Mutating a minibinder against glycine hydroxymethyltransferase from Pentapetalae

Target sequence: MILKTRSTSLFFHNHQIGALAVGLKQAASPAFKAYAKQVRANAVAVGKYLMSKDYTIVTGGTENHLVLWDLRPLGLTGNKVEKLCDLCHITLNKNAVFGDSSALSPGGVRIGTPAMTSRGLLEKDFEQIAEFLHRAVTITLKIQTEHGKPLNDFNKGLVNNKEIEELKADVEKFASSFDMPGFSVSDMKYKD

Starting binder sequence: RIMLNPQASDDPDVRRYAAILDQILSKFFDPKMEPIPGAEEDPELKRLFDELEATAEKYERRNQ

Co-folded model of the target and the binder:
Amino acid sequence: MILKTRSTSLFFHNHQIGALAVGLKQAASPAFKAYAKQVRANAVAVGKYLMSKDYTIVTGGTENHLVLWDLRPLGLTGNKVEKLCDLCHITLNKNAVFGDSSALSPGGVRIGTPAMTSRGLLEKDFEQIAEFLHRAVTITLKIQTEHGKPLNDFNKGLVNNKEIEELKADVEKFASSFDMPGFSVSDMKYKD
Amino acid sequence: RIMLNPQASDDPDVRRYAAILDQILSKFFDPKMEPIPGAEEDPELKRLFDELEATAEKYERRNQ
């Protein structure tokens, strides 16, 4: 039986970058190799979850720490999803997808897994993150349908939105469980 | 907060750390996240890790 373990290398909630960097001094180190493989496993988990919802996921080619989500089939833009996610305390990056020449209205979002993997999150945790992203896109679509596509009209739907507040509360509750001291990088799935 | 893009952080050391880590994973690891041949002896990769460590140490010193 393979048990899921959460691991952080010292002080992730306050010093998360520094503690991980000290433990991962070189590319050949067993700890960094395990970290890199966990980053990939987590990106695969996000991608699989989102594809199970019939979303269009663009693989990152040689960059298997990234999931590129094409929002164009949904009639959405990356900036709307990015803005709604930020209100829910999810930081992600809008991204131009293939064939999209405008950085001002990118057709997708980029999801990177290294930062939360550094905090000890594993595949099941990233499945939950992908579920939050699915909820965020669902709410974004609902607001656009009710208020319209123009950004000024869309933004009116963000104000005092109960679904956004509910998602934010769930996100904050989930994220707070990873600020606990005592988790270790050595508990990662892809050890030495 | 769920951080799926630390390069959007308000903290410049977090942004720099994230950017360096992205370069390491993108340039020196294959799709299976194994180091590419010669990566472990590549001076550019060593420089990136040194810079990653220096950025982390700067962040820790500032937050002590």

All structures and binding outcomes here were predicted from models of the complex, not measured.

Variant 1. The starting design, the first baseline, received L4->A and A56->Q. Binder L4 hydrogen-bonded through its backbone to target T91 and G112 and nestled among L92, I111, I129 and L133; binder A56 touched target I17. The pair produced far looser predicted binding, with no reliable placement of the binder. Shortening the leucine probably removed a hydrophobic anchor, though A56->Q may have contributed.

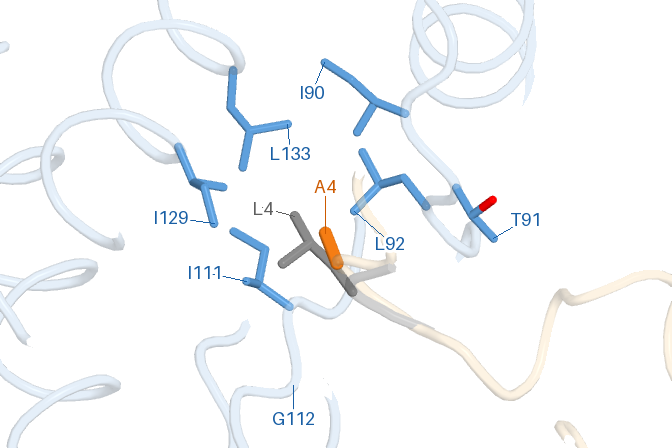
L4->A near target L92, I111, I129 and L133, with the old side chain gray, the new one orange and target residues blue. Here and below, any dashes link polar atoms that lie close in one sampled model; the text follows the consensus of the predictions, so the two can differ.

Variant 2. This combined V14->I, L25->I and K32->L. Binder V14 touched target I17, L25 lay against target F32 and H65, and K32 grazed target K37, R40 and N64. For predicted binding, the combination was severely detrimental, and no dependable complex emerged. Isoleucine's branch near the backbone may have fitted poorly at helical position 25, but any of the three could be responsible.

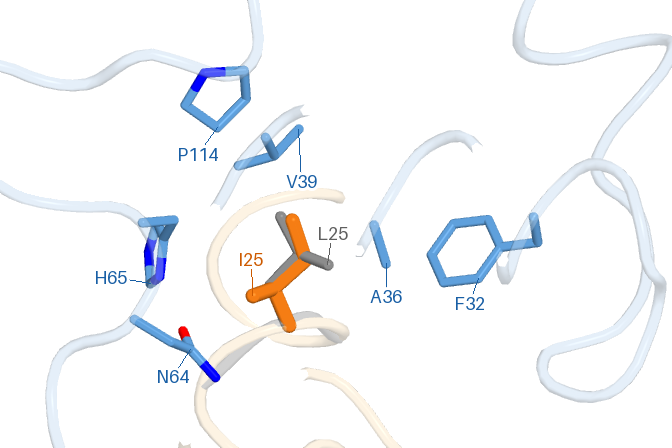
L25->I beside target F32, A36 and H65.

Variant 3. Next came N5->A, L25->F and F49->M. Binder N5 paired its backbone with target T91 and touched L92 and N93, L25 met target F32 and H65, and F49 covered target L24 through A27 and F32. Predicted binding strength grew, and this became the baseline. A5 kept the asparagine's contacts, while F25 added target Y35 and A36. M49 retained only target Q26, A27 and F32. Elsewhere, binder Y59 reached target I17 and binder M33 left target K37. The larger ring at 25 plausibly filled its hydrophobic site better, although its effect was not isolated.

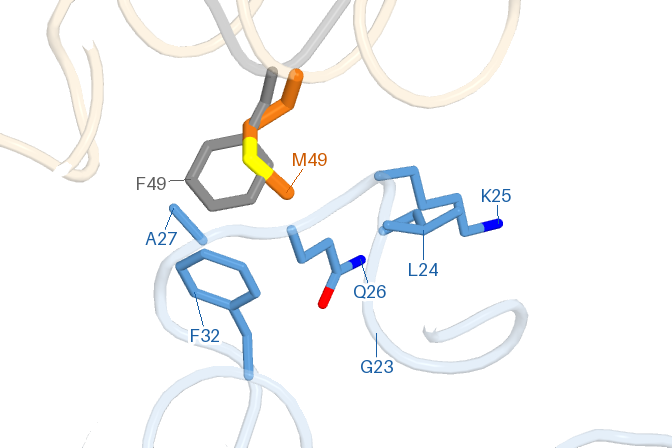
F49->M beside target K25, Q26, A27 and F32.

Variant 4. In S9->A with Y59->N, the serine had brushed target Q16, while the tyrosine rested on target H15 and I17 and hydrogen-bonded to the N14 backbone. Relative to the baseline, this variant was predicted to bind worse. Neither replacement held a lasting contact. Losing the tyrosine's reach and broad ring seems the likelier cause.

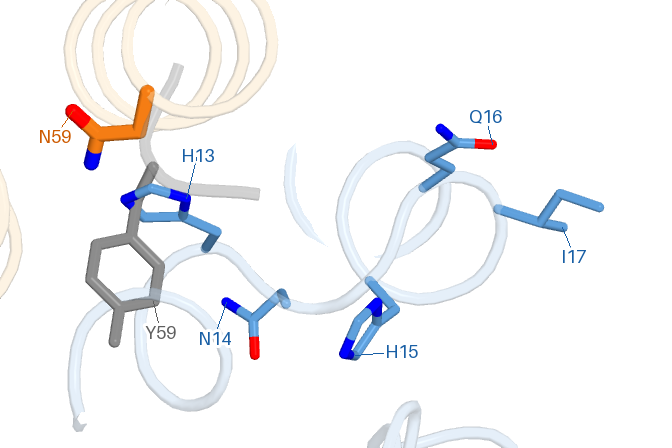
Y59->N near target N14, H15 and I17.

Variant 5. V14->M changed a residue touching target Q16 and I17, and Q64->N shortened the binder's last residue, which had no stable partner. Together they produced looser modelled binding than the baseline. M14 kept I17 but lost Q16, and N64 remained unengaged. Compact valine may have suited this spot better, but the terminal mutation could also have mattered.

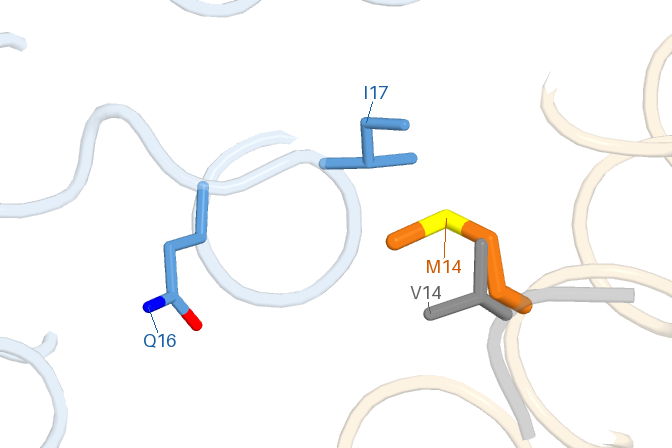
V14->M beside target Q16 and I17.

Variant 6. I2->S and M3->T altered the binder's N-terminus. I2 formed backbone hydrogen bonds with target H89 and T91 and sat among I90, M116, I129, F132, V171 and F174; M3 lay on target T91 and A115. As far as predicted binding went, the pair was strongly detrimental. The binder shifted, both positions disengaged, and binder R1 lost target H89, T91 and R119. New contacts, including a salt bridge from binder D10 to target K4, did not compensate. Small polar side chains probably could not hold this segment in its hydrophobic site.

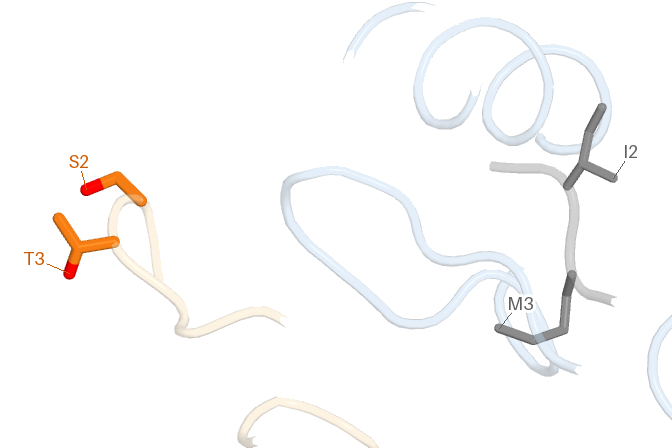
I2->S and M3->T, with the old binder laid onto the new pose and no target residue near enough to draw.

Variant 7. L52->P and A56->V both fell in the binder's second helix, where L52 had no persistent target contact and A56 skimmed target I17. Computed binding strength shrank. P52 met target L24, as did binder L21, and V56 met target A21, while binder V14 lost target Q16. Proline lacks the backbone NH that a helix needs, so distortion may have outweighed the added contacts.

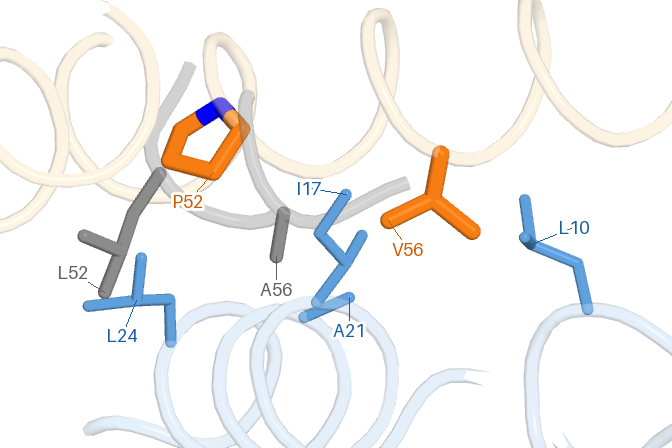
L52->P and A56->V near target I17, A21 and L24, with the old binder laid onto the new pose.

Variant 8. Q7->E was made alone, at a loop residue in marginal contact with target R110. It was predicted to bind better than the baseline and took its place. E7 formed a salt bridge with R110 and a hydrogen bond to target N93, although binder L4 lost target L92. Glutamate is nearly the same shape as glutamine, so the gain most likely came from placing negative charge beside the arginine.

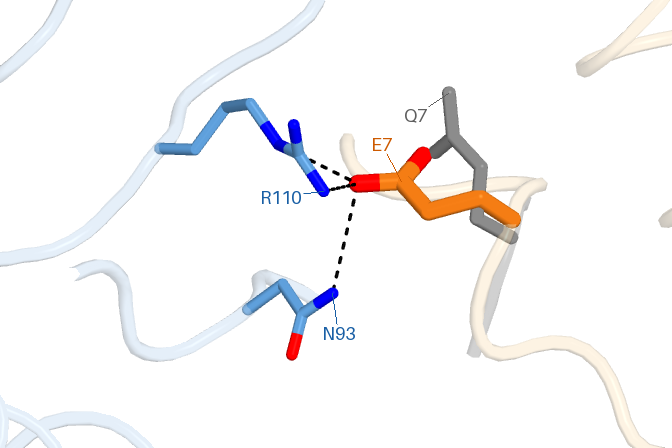
Q7->E beside target N93 and R110.

Variant 9. A8->K was paired with Y17->N. Binder A8 had only grazed target N93, whereas Y17 lay against target I17 and A21. The pair produced tighter predicted binding and was carried forward. K8 made a salt bridge with target E82, hydrogen-bonded to the L92 backbone and leaned on N93. Binder N17 held no target contact, binder L21 lost target P114, and binder L4 regained target L92. The lysine's reach and charge offer the readiest explanation, though it was never tested alone.

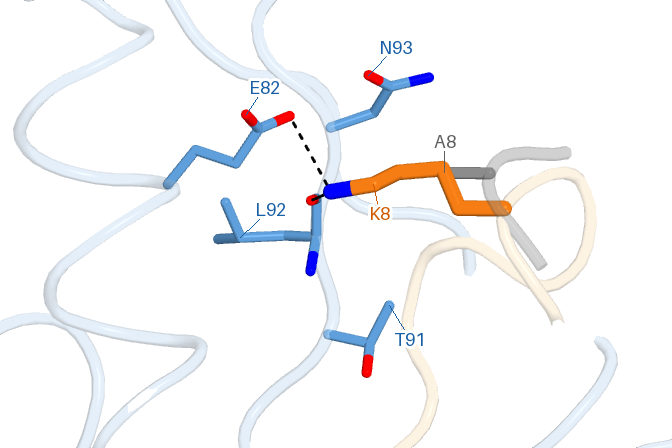
A8->K beside target E82, L92 and N93.

Variant 10. Q64->M replaced the terminal glutamine, which still had no regular partner on the target. It was detrimental to predicted binding. The methionine found no partner either, so the contacts did not explain the result.

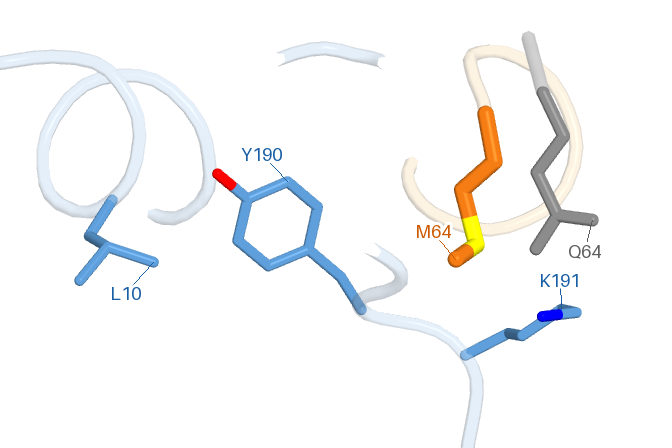
Q64->M with target L10, Y190 and K191.

Variant 11. This combined D22->L, I24->A and K32->R. Binder D22 hydrogen-bonded to target H65 and formed a salt bridge with R110, I24 touched target F32, and K32 lay along target R40. Predicted binding strength shrank sharply. In a shifted pose, L22 held H65 only through its backbone, A24 met target A21, and R32 came free. Binder L21 and F29 lost target F32, although binder F28 reached it. Removing the charge at 22 and the bulk at 24 may together have unseated the first helix.

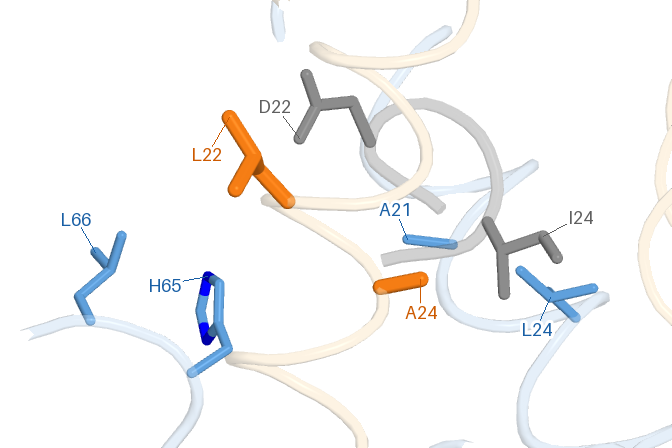
D22->L and I24->A near target A21, L24 and H65, with the old binder laid onto the new pose.

Variant 12. The mutations were K8->P, D22->S and F29->Y. Binder K8 engaged target E82, L92 and N93, D22 engaged target H65 and R110, and F29 rested on target F32 and A36. This variant was expected to bind far worse than the baseline, and its placement was too uncertain to interpret. Neither proline nor serine could preserve the salt bridges, and the added hydroxyl may have suited its nonpolar surroundings poorly.

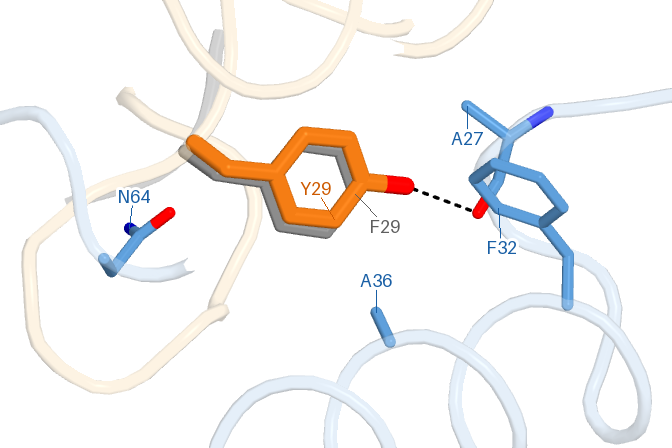
F29->Y near target A27, F32 and A36.

Variant 13. T55->V exchanged a hydroxyl for a methyl at a second-helix position that stayed clear of the target. It produced roughly equivalent predicted binding, and the baseline was retained. V55 just brushed target I17, presumably too lightly to matter.

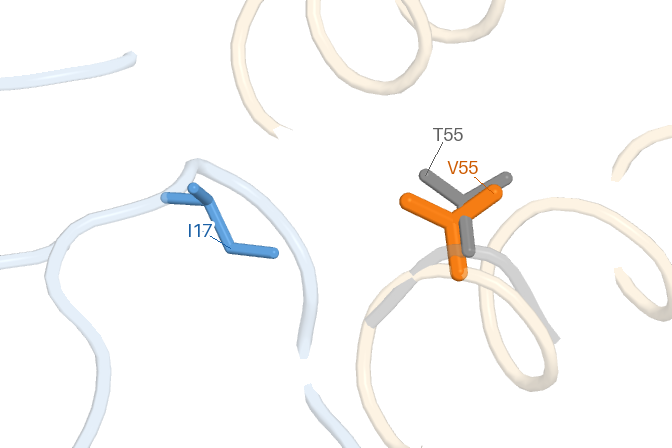
T55->V near target I17.

Variant 14. P6->G came with L52->V. Binder P6 sat against target A115, and L52 lightly touched target F32. For modelled binding, the pair was heavily detrimental. Both positions lost contact, binder A5 left target N93, and the salt bridge from binder D22 to target R110 disappeared. Glycine may have loosened a loop that proline had stiffened, while valine is less favorable than leucine in a helix.

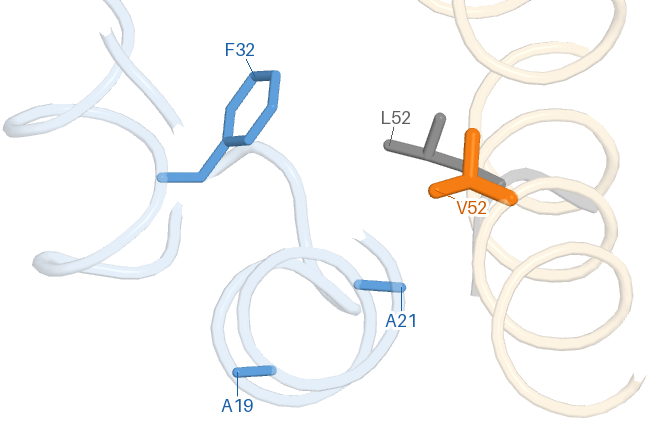
L52->V near target A19, A21 and F32.

Variant 15. This brought together M49->H, A56->Y and N63->M. Binder M49 touched target Q26, A27 and F32, A56 grazed target L20, and N63 had no settled contact. Expected binding strength shrank. H49 traded target Q26 for K25, and neither Y56 nor M63 engaged. Binder D22 lost its salt bridge to target R110, and binder Y59 lost target I17. Histidine may have been too polar beside F32, or the bulky tyrosine may have disturbed the helix's position.

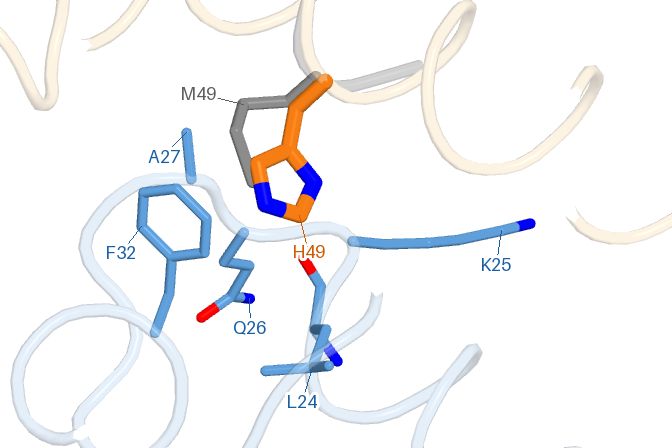
M49->H beside target K25, Q26, A27 and F32.

The best design was variant 9, carrying N5->A, Q7->E, A8->K, Y17->N, L25->F and F49->M. Its interface was modelled with confidence, and it was predicted to bind far better than the start.

Final binder sequence: RIMLAPEKSDDPDVRRNAAILDQIFSKFFDPKMEPIPGAEEDPELKRLMDELEATAEKYERRNQ

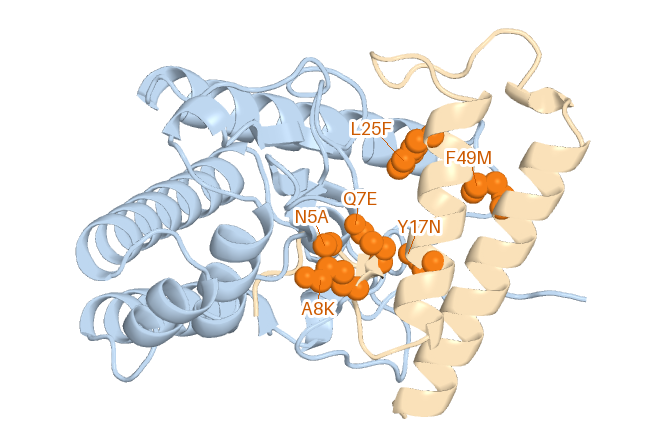
The whole final complex, with the target pale blue, the binder pale orange and the mutated side chains as orange spheres.

The predictions favored an extended binder N-terminus that paired its backbone with target H89, T91 and G112, anchored by hydrophobic I2 and L4 and followed by P6. Around it, they favored complementary charges: binder R1 with target D86, K8 with target E82, and E7 and D22 with target R110. Only E7's benefit was shown in isolation. The surface around target F32 and A36 suited nonpolar side chains at binder positions 21, 24, 25, 29, 33 and 49, with phenylalanine at 25 in the best design. Binder V14 and Y59 covered target I17.

The models argued against small replacements for the N-terminal anchors, glycine at 6, losing the acid at 22 or the ring at 59, and proline or valine at 52, although each was tested alongside other mutations. Adding hydrophobicity at the fringe, as at 55 and 64, brought no predicted gain.